The target is an MmcQ/YjbR family DNA-binding protein from Sphingobacteriaceae: MQDKTILALTFIRQVVLTLPDVYEQICFDTPAFYVNKNIFARLKEDGENLVIHTIEREKWMDKDPKTFFITDHYLKYKYMLVNLDRVEPEDLRQLLLTAFKTRASKTTLKKKH

The starting binder is a 123-residue nanobody: EVQLVESGGGLVKPGGSLRLSCAASGFTFSSYNMAWFRQAPGKEREFVSAILRDGVPLYARSVKGRFTISRDNAKNSLYLQMNSLRAEDTAVYYCAALDGQYSDARTGSSGYWGQGTLVTVSS

Backbone model:
């Protein structure tokens, strides 16, 4: 099945795959993005939402709950769902870069310097 | 009424170049992510390139480095410069205005589409 989120996936790849120690791997049959050994973003199986690591999800969900949300599954974890059909590119870029920085090792972050 | 009108297609030899244009009307062009798709005979329509409303270009792996997408919001126009053309680039090329930020506009419910312009790359 062709990926119905090809534009979003192309955007994500262009943002993160040039960052140090980042790689893409299939996780649960969908693309996932890792820095070192830590997943920081993953396309959800629905093909419409991104699962992203964040410690600020309440801020994002307050800003736009139609775009930024969780389900009960994520209640105890530091992840948030992002509707790829609604999210502004600048917000998605900020989320991706922040997730990378939060999950990356100190050694990896020095390479970016 | 929304209109997207492609032009610039034609017959070109391998290694040649073409520049496609898409003239848009009937909507606020600067508010839309714009894209090129193509469909070769007997194949599914496939993504070629997009340019987001903030100017960020996106390219399918098969065309990156050879094709350049651009937009001119003042002229309500979308462009695709196609260099180093190959036989596998032969297709009808479609201009699309996307309803969602990143939705695939291959279905009729998710955006506006032009009529297409034929590009043939052959000896």

The site centres on a hydrophobic patch of the target, where I6, L7, A8 and F11 of the N-terminal helix meet L84, V87, P89 and L92. Around it lie the target's polar K4 and Q14 and its acidic D85, E88 and E90. The nanobody covers this surface with CDR2, CDR3 and the framework residue F47. Numbering is sequential along each chain and follows no antibody scheme.

Every structure and binding effect here is computed, not measured. Each variant makes one mutation in the working design, the best binder so far.

Q: How does the Y102L variant bind the target compared with the starting design?

A: It is predicted to bind more tightly. In CDR3, Y102 rests against target L7, A8, F11, L84, V87 and L92. Leucine keeps the packing on A8 and F11, and its backbone forms hydrogen bonds with the backbones of target A8 and L84. Binder S103 gains packing against target D85, while binder A50, V56 and L98 ease away from the helix. A wholly nonpolar side chain may let the loop settle better into this patch. Y102L joins the working design.

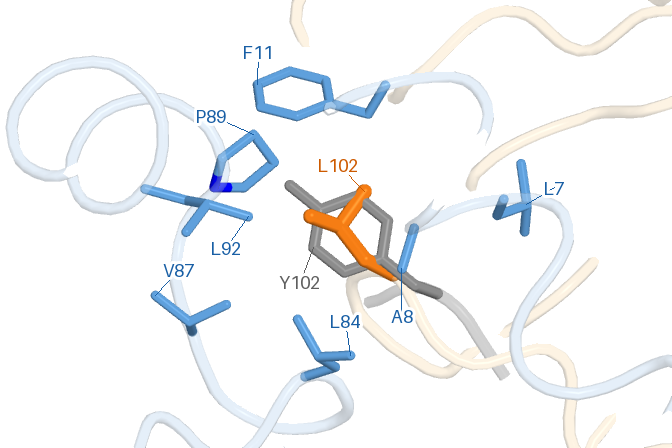
Y102L, with the old side chain in gray, the new one in orange, and target residues including A8, F11 and L84 in blue. In every panel, a dashed line is a polar contact in that particular model; some don't hold up in repeat predictions, and the text doesn't count them.

Q: Does L102F retain, exceed or fall short of the working design's binding?

A: It roughly retains the predicted binding. Phenylalanine extends the packing to target L7, L84, V87, P89 and L92, keeping the backbone hydrogen bond to L84 but losing the one to A8. The gain and loss may cancel. Since a ring is tolerated, tyrosine's drawback may be its hydroxyl rather than its size. L102 stays.

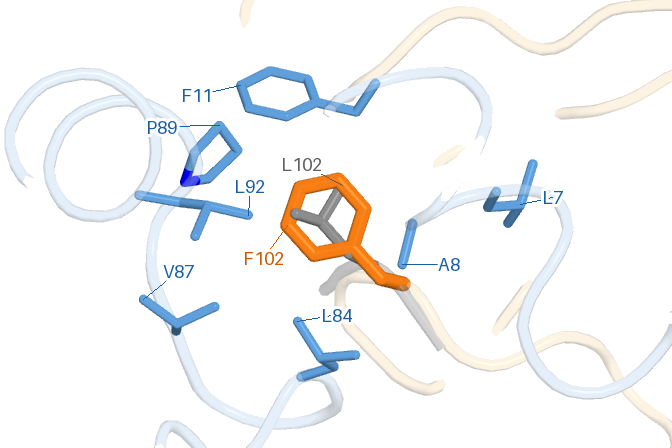
L102F among target L7, A8, F11, L84, V87, P89 and L92.

Q: What effect does G100N have on binding?

A: An unfavourable one: predicted binding suffers. G100 in CDR3 only grazes target D85, whereas asparagine lies against it and makes a hydrogen bond. Those added contacts don't explain the decline. Perhaps the loop needs a shape that glycine adopts more easily. The glycine is kept.

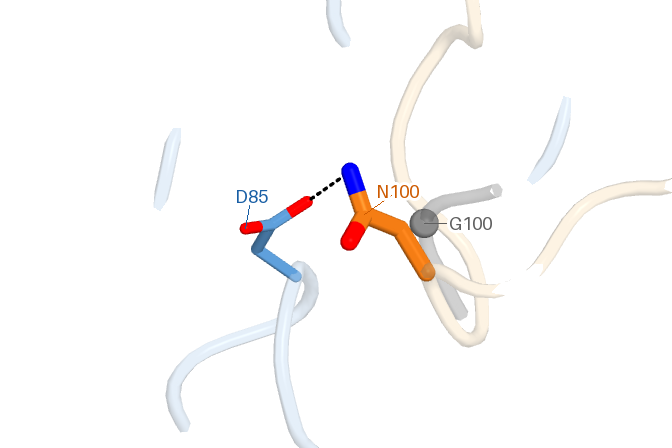
G100N beside target D85.

Q: How does the L98V variant compare with the working design?

A: It is predicted to bind far more weakly. L98 in CDR3 makes only light contact with target L7, yet with valine the nanobody has no reliable placement on the target. The shorter, beta-branched side chain may disturb the base of the loop, though the contacts cannot establish that. L98 remains.

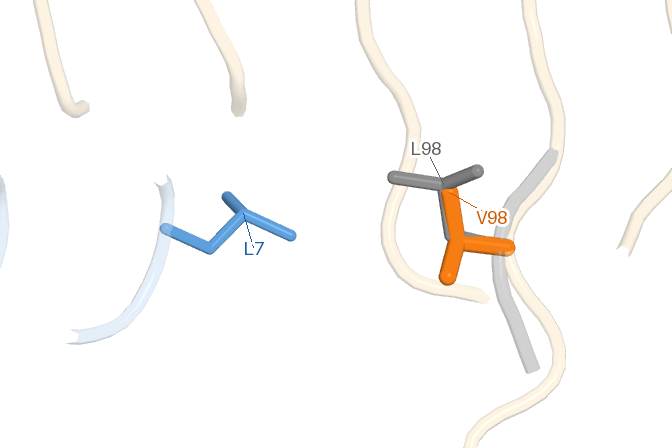
L98V laid onto the earlier design's pose, near target L7.

Q: Does A50S match, beat or trail the working design?

A: It trails far behind in predicted binding. A50 in CDR2 just brushes target L7, and the serine variant yields no trustworthy complex. Serine adds only a hydroxyl, but burying one beside a leucine without a hydrogen-bond partner could be costly. The alanine stays.

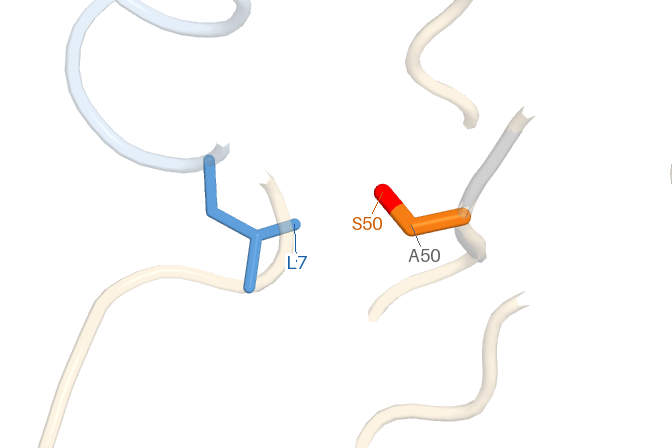
A50S placed on the earlier design's pose, with target L7.

Q: What does L58Y do to binding?

A: Modelled binding suffers badly. L58 in CDR2 lies along the target helix against L7, T10 and F11. With tyrosine there is no dependable pose to inspect, but a long, rigid ring with a polar tip plausibly fits this surface less well than leucine. The mutation is dropped.

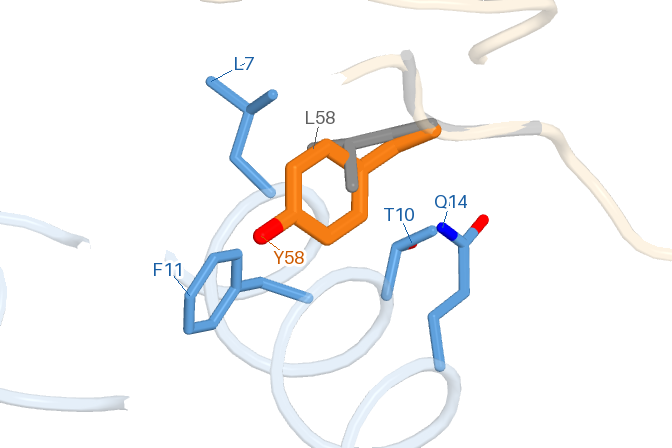
L58Y overlaid on the earlier design's pose, alongside target L7, T10, F11 and Q14.

Q: How well does the Y59N variant bind relative to the working design?

A: It is predicted to bind about as well. This CDR2 position hydrogen bonds to target Q14 through its backbone, and asparagine preserves that bond. This probably explains why so different a side chain matters so little. With no gain, Y59 stays.

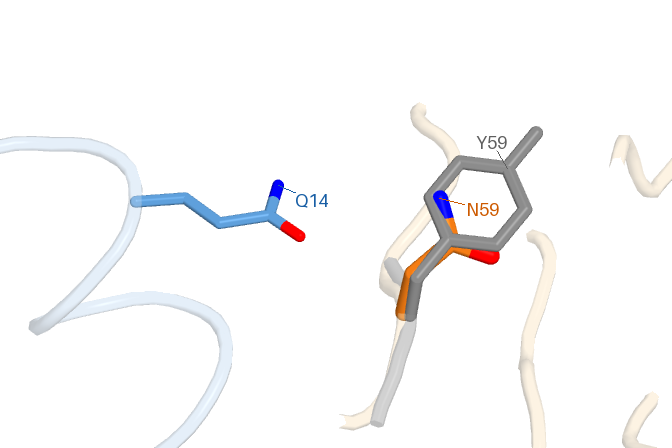
Y59N near target Q14.

Q: Does L102P retain, exceed or fall short of the working design's binding?

A: It falls far short in the prediction, and no convincing complex emerges. L102 pairs its backbone with those of target A8 and L84. Proline has no amide hydrogen to donate and restricts the backbone's angles, so it likely disrupts that pairing. The leucine is retained.

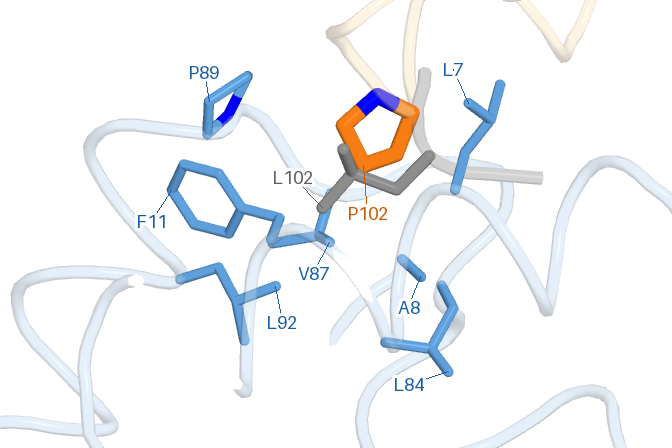
L102P with target residues including A8, F11 and L84.

Q: How does L102G affect binding?

A: Very unfavourably, by the computed result, and the binder's position becomes uncertain. Glycine could in principle make the same backbone bonds, but it has no side chain to set against target A8 and F11. At this stage, position 102 seems to need both hydrophobic bulk and a backbone free to hydrogen bond. The working design is unchanged.

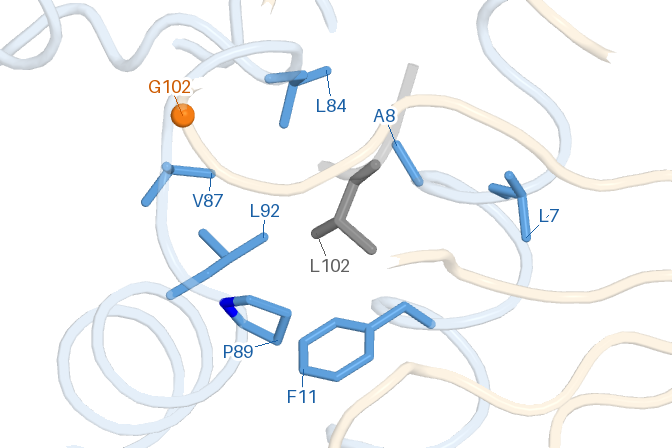
L102G laid onto the earlier design's pose, among target residues including L7, A8, F11 and L84.

Q: How does the Q101L variant bind compared with the working design?

A: It is predicted to bind far more tightly, and in a shifted pose. Q101 in CDR3 runs along target D85, R86 and V87, with hydrogen bonds to the D85 backbone and to E88. Leucine instead sits against target A8 and pairs with the backbones of A8 and L84, much as binder L102 did before.

L102 in turn leaves target A8 and F11, while binder F37, A50 and L98 close in on target L7. The loop appears to slide by one residue, which a nonpolar side chain at 101 may encourage by suiting the hydrophobic patch. Q101L is carried forward with Y102L.

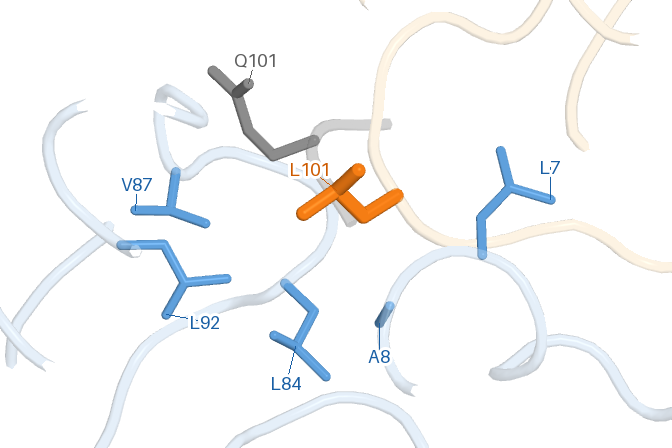
Q101L, with the old binder laid onto the new pose, amid target L7, A8, L84, V87 and L92.

Q: Does G100L keep, raise or lower the working design's binding?

A: It lowers predicted binding sharply. G100 sits at the very edge of contact with target L84 and D85, and the leucine variant cannot be placed with confidence. Together with G100N, this suggests that the position needs glycine's small size or flexibility, whether the alternative is polar or greasy. G100 stays.

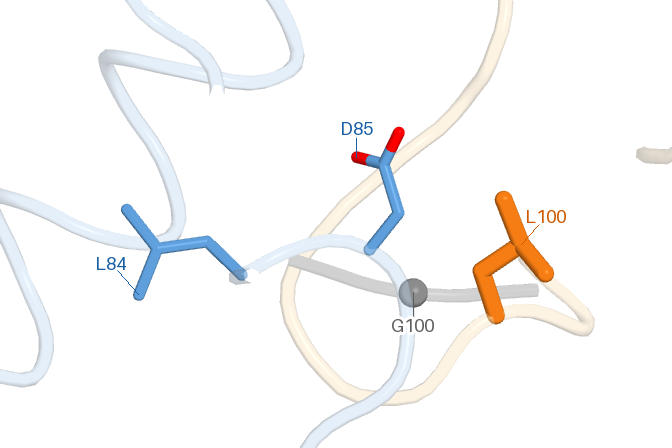
G100L next to target L84 and D85.

Q: What is the effect of S103V on binding?

A: Favourable: predicted binding improves. At this CDR3 position, serine and valine both pair their backbone with that of target K4. The differences lie elsewhere, as binder L101 gains a backbone hydrogen bond to target D85 and binder L98 loses its packing on target L7. Valine favours an extended backbone, so it may steady this stretch of the loop. S103V joins the working design.

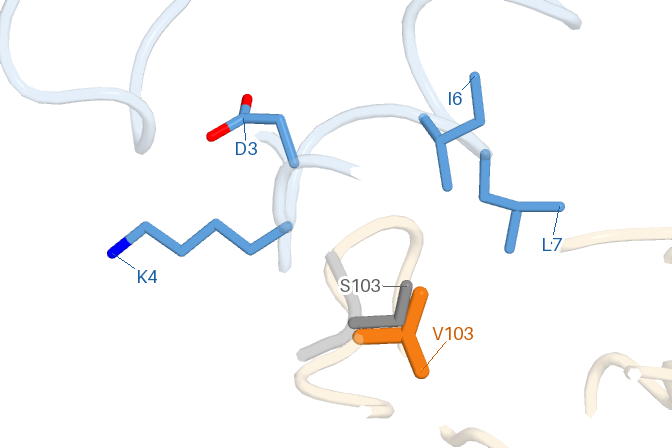
S103V with target D3, K4, I6 and L7.

Q: How does the L58G variant bind relative to the working design?

A: It is expected to bind far more weakly. L58 now spans target L7, T10, F11 and Q14, whereas glycine only skims I6. The nanobody shifts: its F47 leaves target L7 and T10 for D3, its L52 trades target P89 for L7, and its N33 also meets L7. Taken with L58Y, this points to a medium-sized hydrophobic side chain holding CDR2 in place on the helix. L58 is kept.

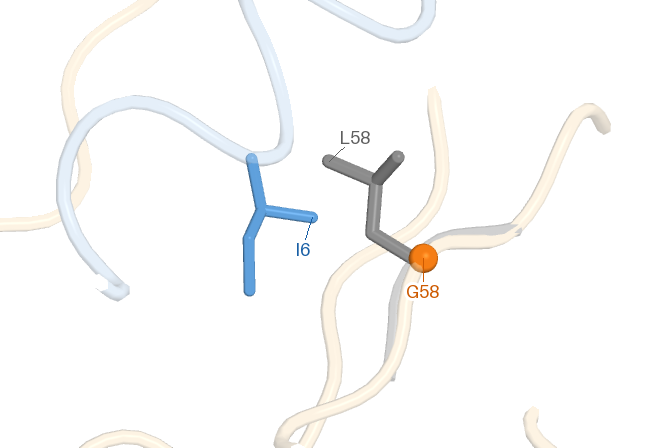
L58G, with the old binder laid onto the new pose, near target I6.

Q: Does N33W retain, exceed or fall short of the working design's binding?

A: Its modelled binding falls short. N33 in CDR1 hardly reaches target P89, and tryptophan makes fuller contact. However, binder L58 loses target T10, and binder L101 loses its backbone bond to target D85. The large ring may gain its contact by nudging more useful ones apart. N33 stays.

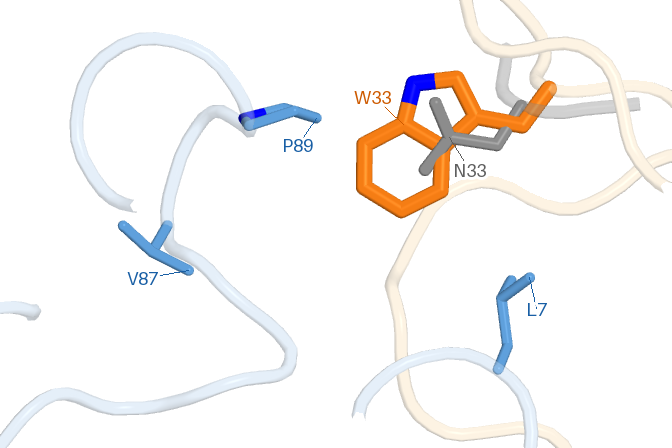
N33W beside target L7, V87 and P89.

Q: What effect does L102F have with L101 and V103 in place?

A: A strongly unfavourable one on predicted binding. L102 now lies against target T5, E48, L84 and D85, with a backbone hydrogen bond to D85. Phenylalanine picks up target K4 but gives up that bond and the L84 contact, and binder L101 loses its backbone pairing with L84. The same mutation is neutral in the earlier pose, so the ring seems harder to accommodate in these new surroundings. L102 remains.

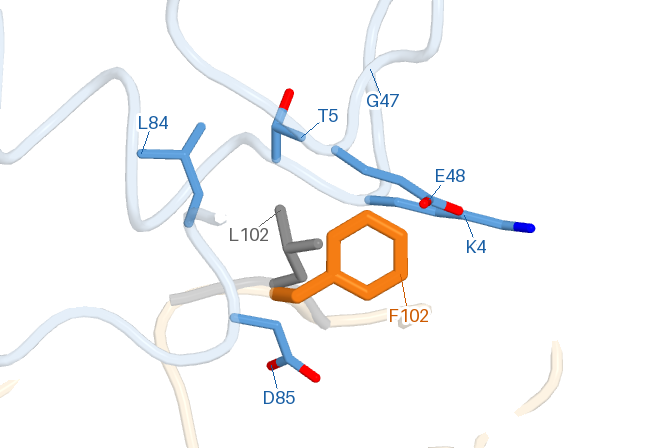
L102F among target K4, T5, G47, E48, L84 and D85.

Q: How does the V56D variant compare with the working design?

A: It is predicted to bind about equally well. V56 in CDR2 has only a glancing contact with target R93, while aspartate forms a salt bridge with it. The attraction may be offset by the cost of taking water away from both charges. The valine is kept.

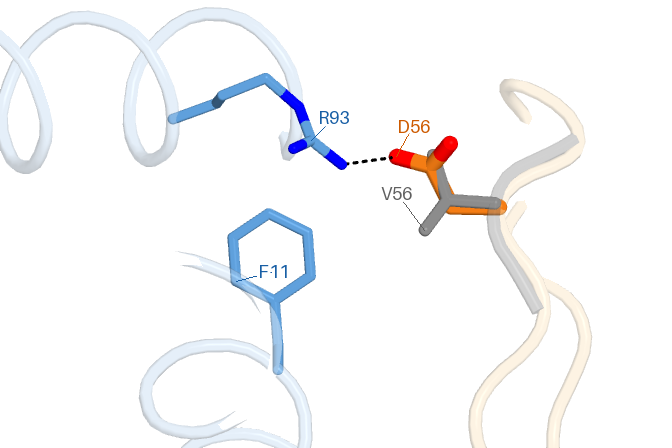
V56D with target F11 and R93.

Q: Does P57S match, beat or trail the working design?

A: It roughly matches it in computed binding. Both proline and serine use their backbone to hydrogen bond with target Q14, although nearby binder Y59 loses its own bond to Q14. Neither that bond nor the proline ring appears essential to CDR2. P57 stays.

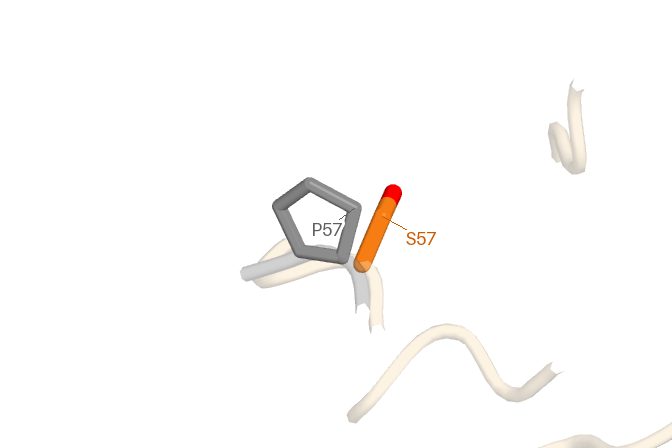
P57S, with no target residue close enough to be drawn.

Q: What does G100L do to binding now that V103 is present?

A: Predicted binding again suffers greatly. Glycine lightly touches target L7, L84 and D85, and leucine once more leaves no credible pose. Valine at 103 evidently does not make the loop more accepting of a leucine here. G100 is retained.

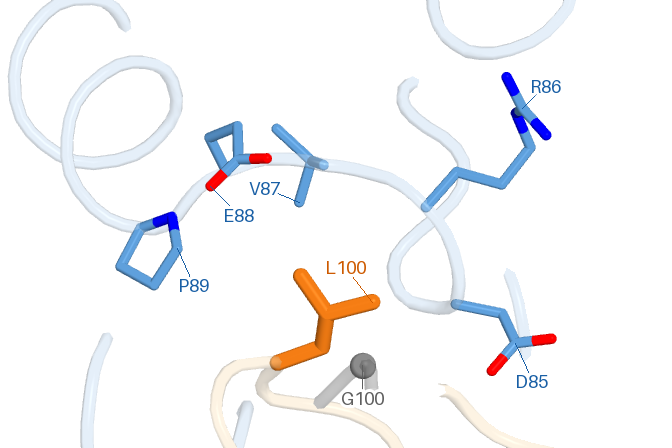
G100L alongside target D85, R86, V87, E88 and P89.

The best design overall carries Q101L, Y102L and S103V. It is predicted to bind far better than the start, and its interface is modelled with confidence.

Its sequence is: EVQLVESGGGLVKPGGSLRLSCAASGFTFSSYNMAWFRQAPGKEREFVSAILRDGVPLYARSVKGRFTISRDNAKNSLYLQMNSLRAEDTAVYYCAALDGLLVDARTGSSGYWGQGTLVTVSS

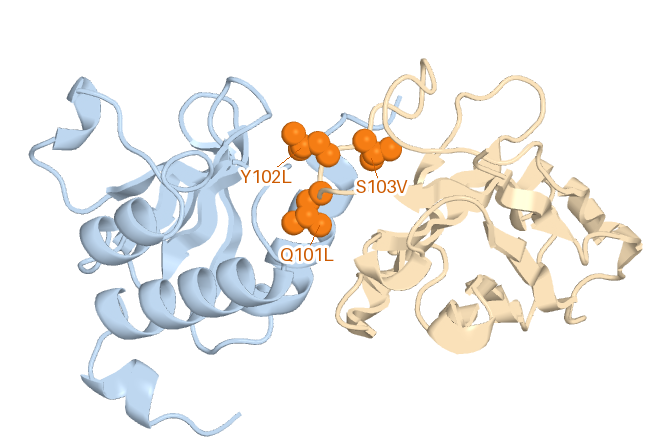
The whole final complex, with the target in pale blue, the binder in pale orange, and side chains that differ from the start as orange spheres.

Against this target, the predictions favour a CDR3 that combines backbone hydrogen bonds with aliphatic side chains. Binder L101 rests on target L7 and A8 while its backbone bonds to A8, L84 and D85. Binder L102 fits against target T5, E48, L84 and D85, and binder V103 pairs with the backbone of target K4. Hydrophobic side chains also carry the rest of the interface, with binder F47 and L58 on the helix and binder L52 on target F11 and P89. Binder R53 adds a salt bridge to target E88. Of these last four positions only 58 is varied, and leucine is strongly preferred to tyrosine or glycine.

The predictions also favour keeping binder A50, L98 and G100, which matter much more than their modest contacts suggest. They argue against tryptophan at 33, against proline or glycine at 102 in the earlier pose, and against phenylalanine there once the loop has shifted. Positions 56, 57 and 59 tolerate the polar replacements tried, but even a new salt bridge at 56 brings no predicted gain. An extra contact seems to count for less here than a loop whose backbone sits closely against the target.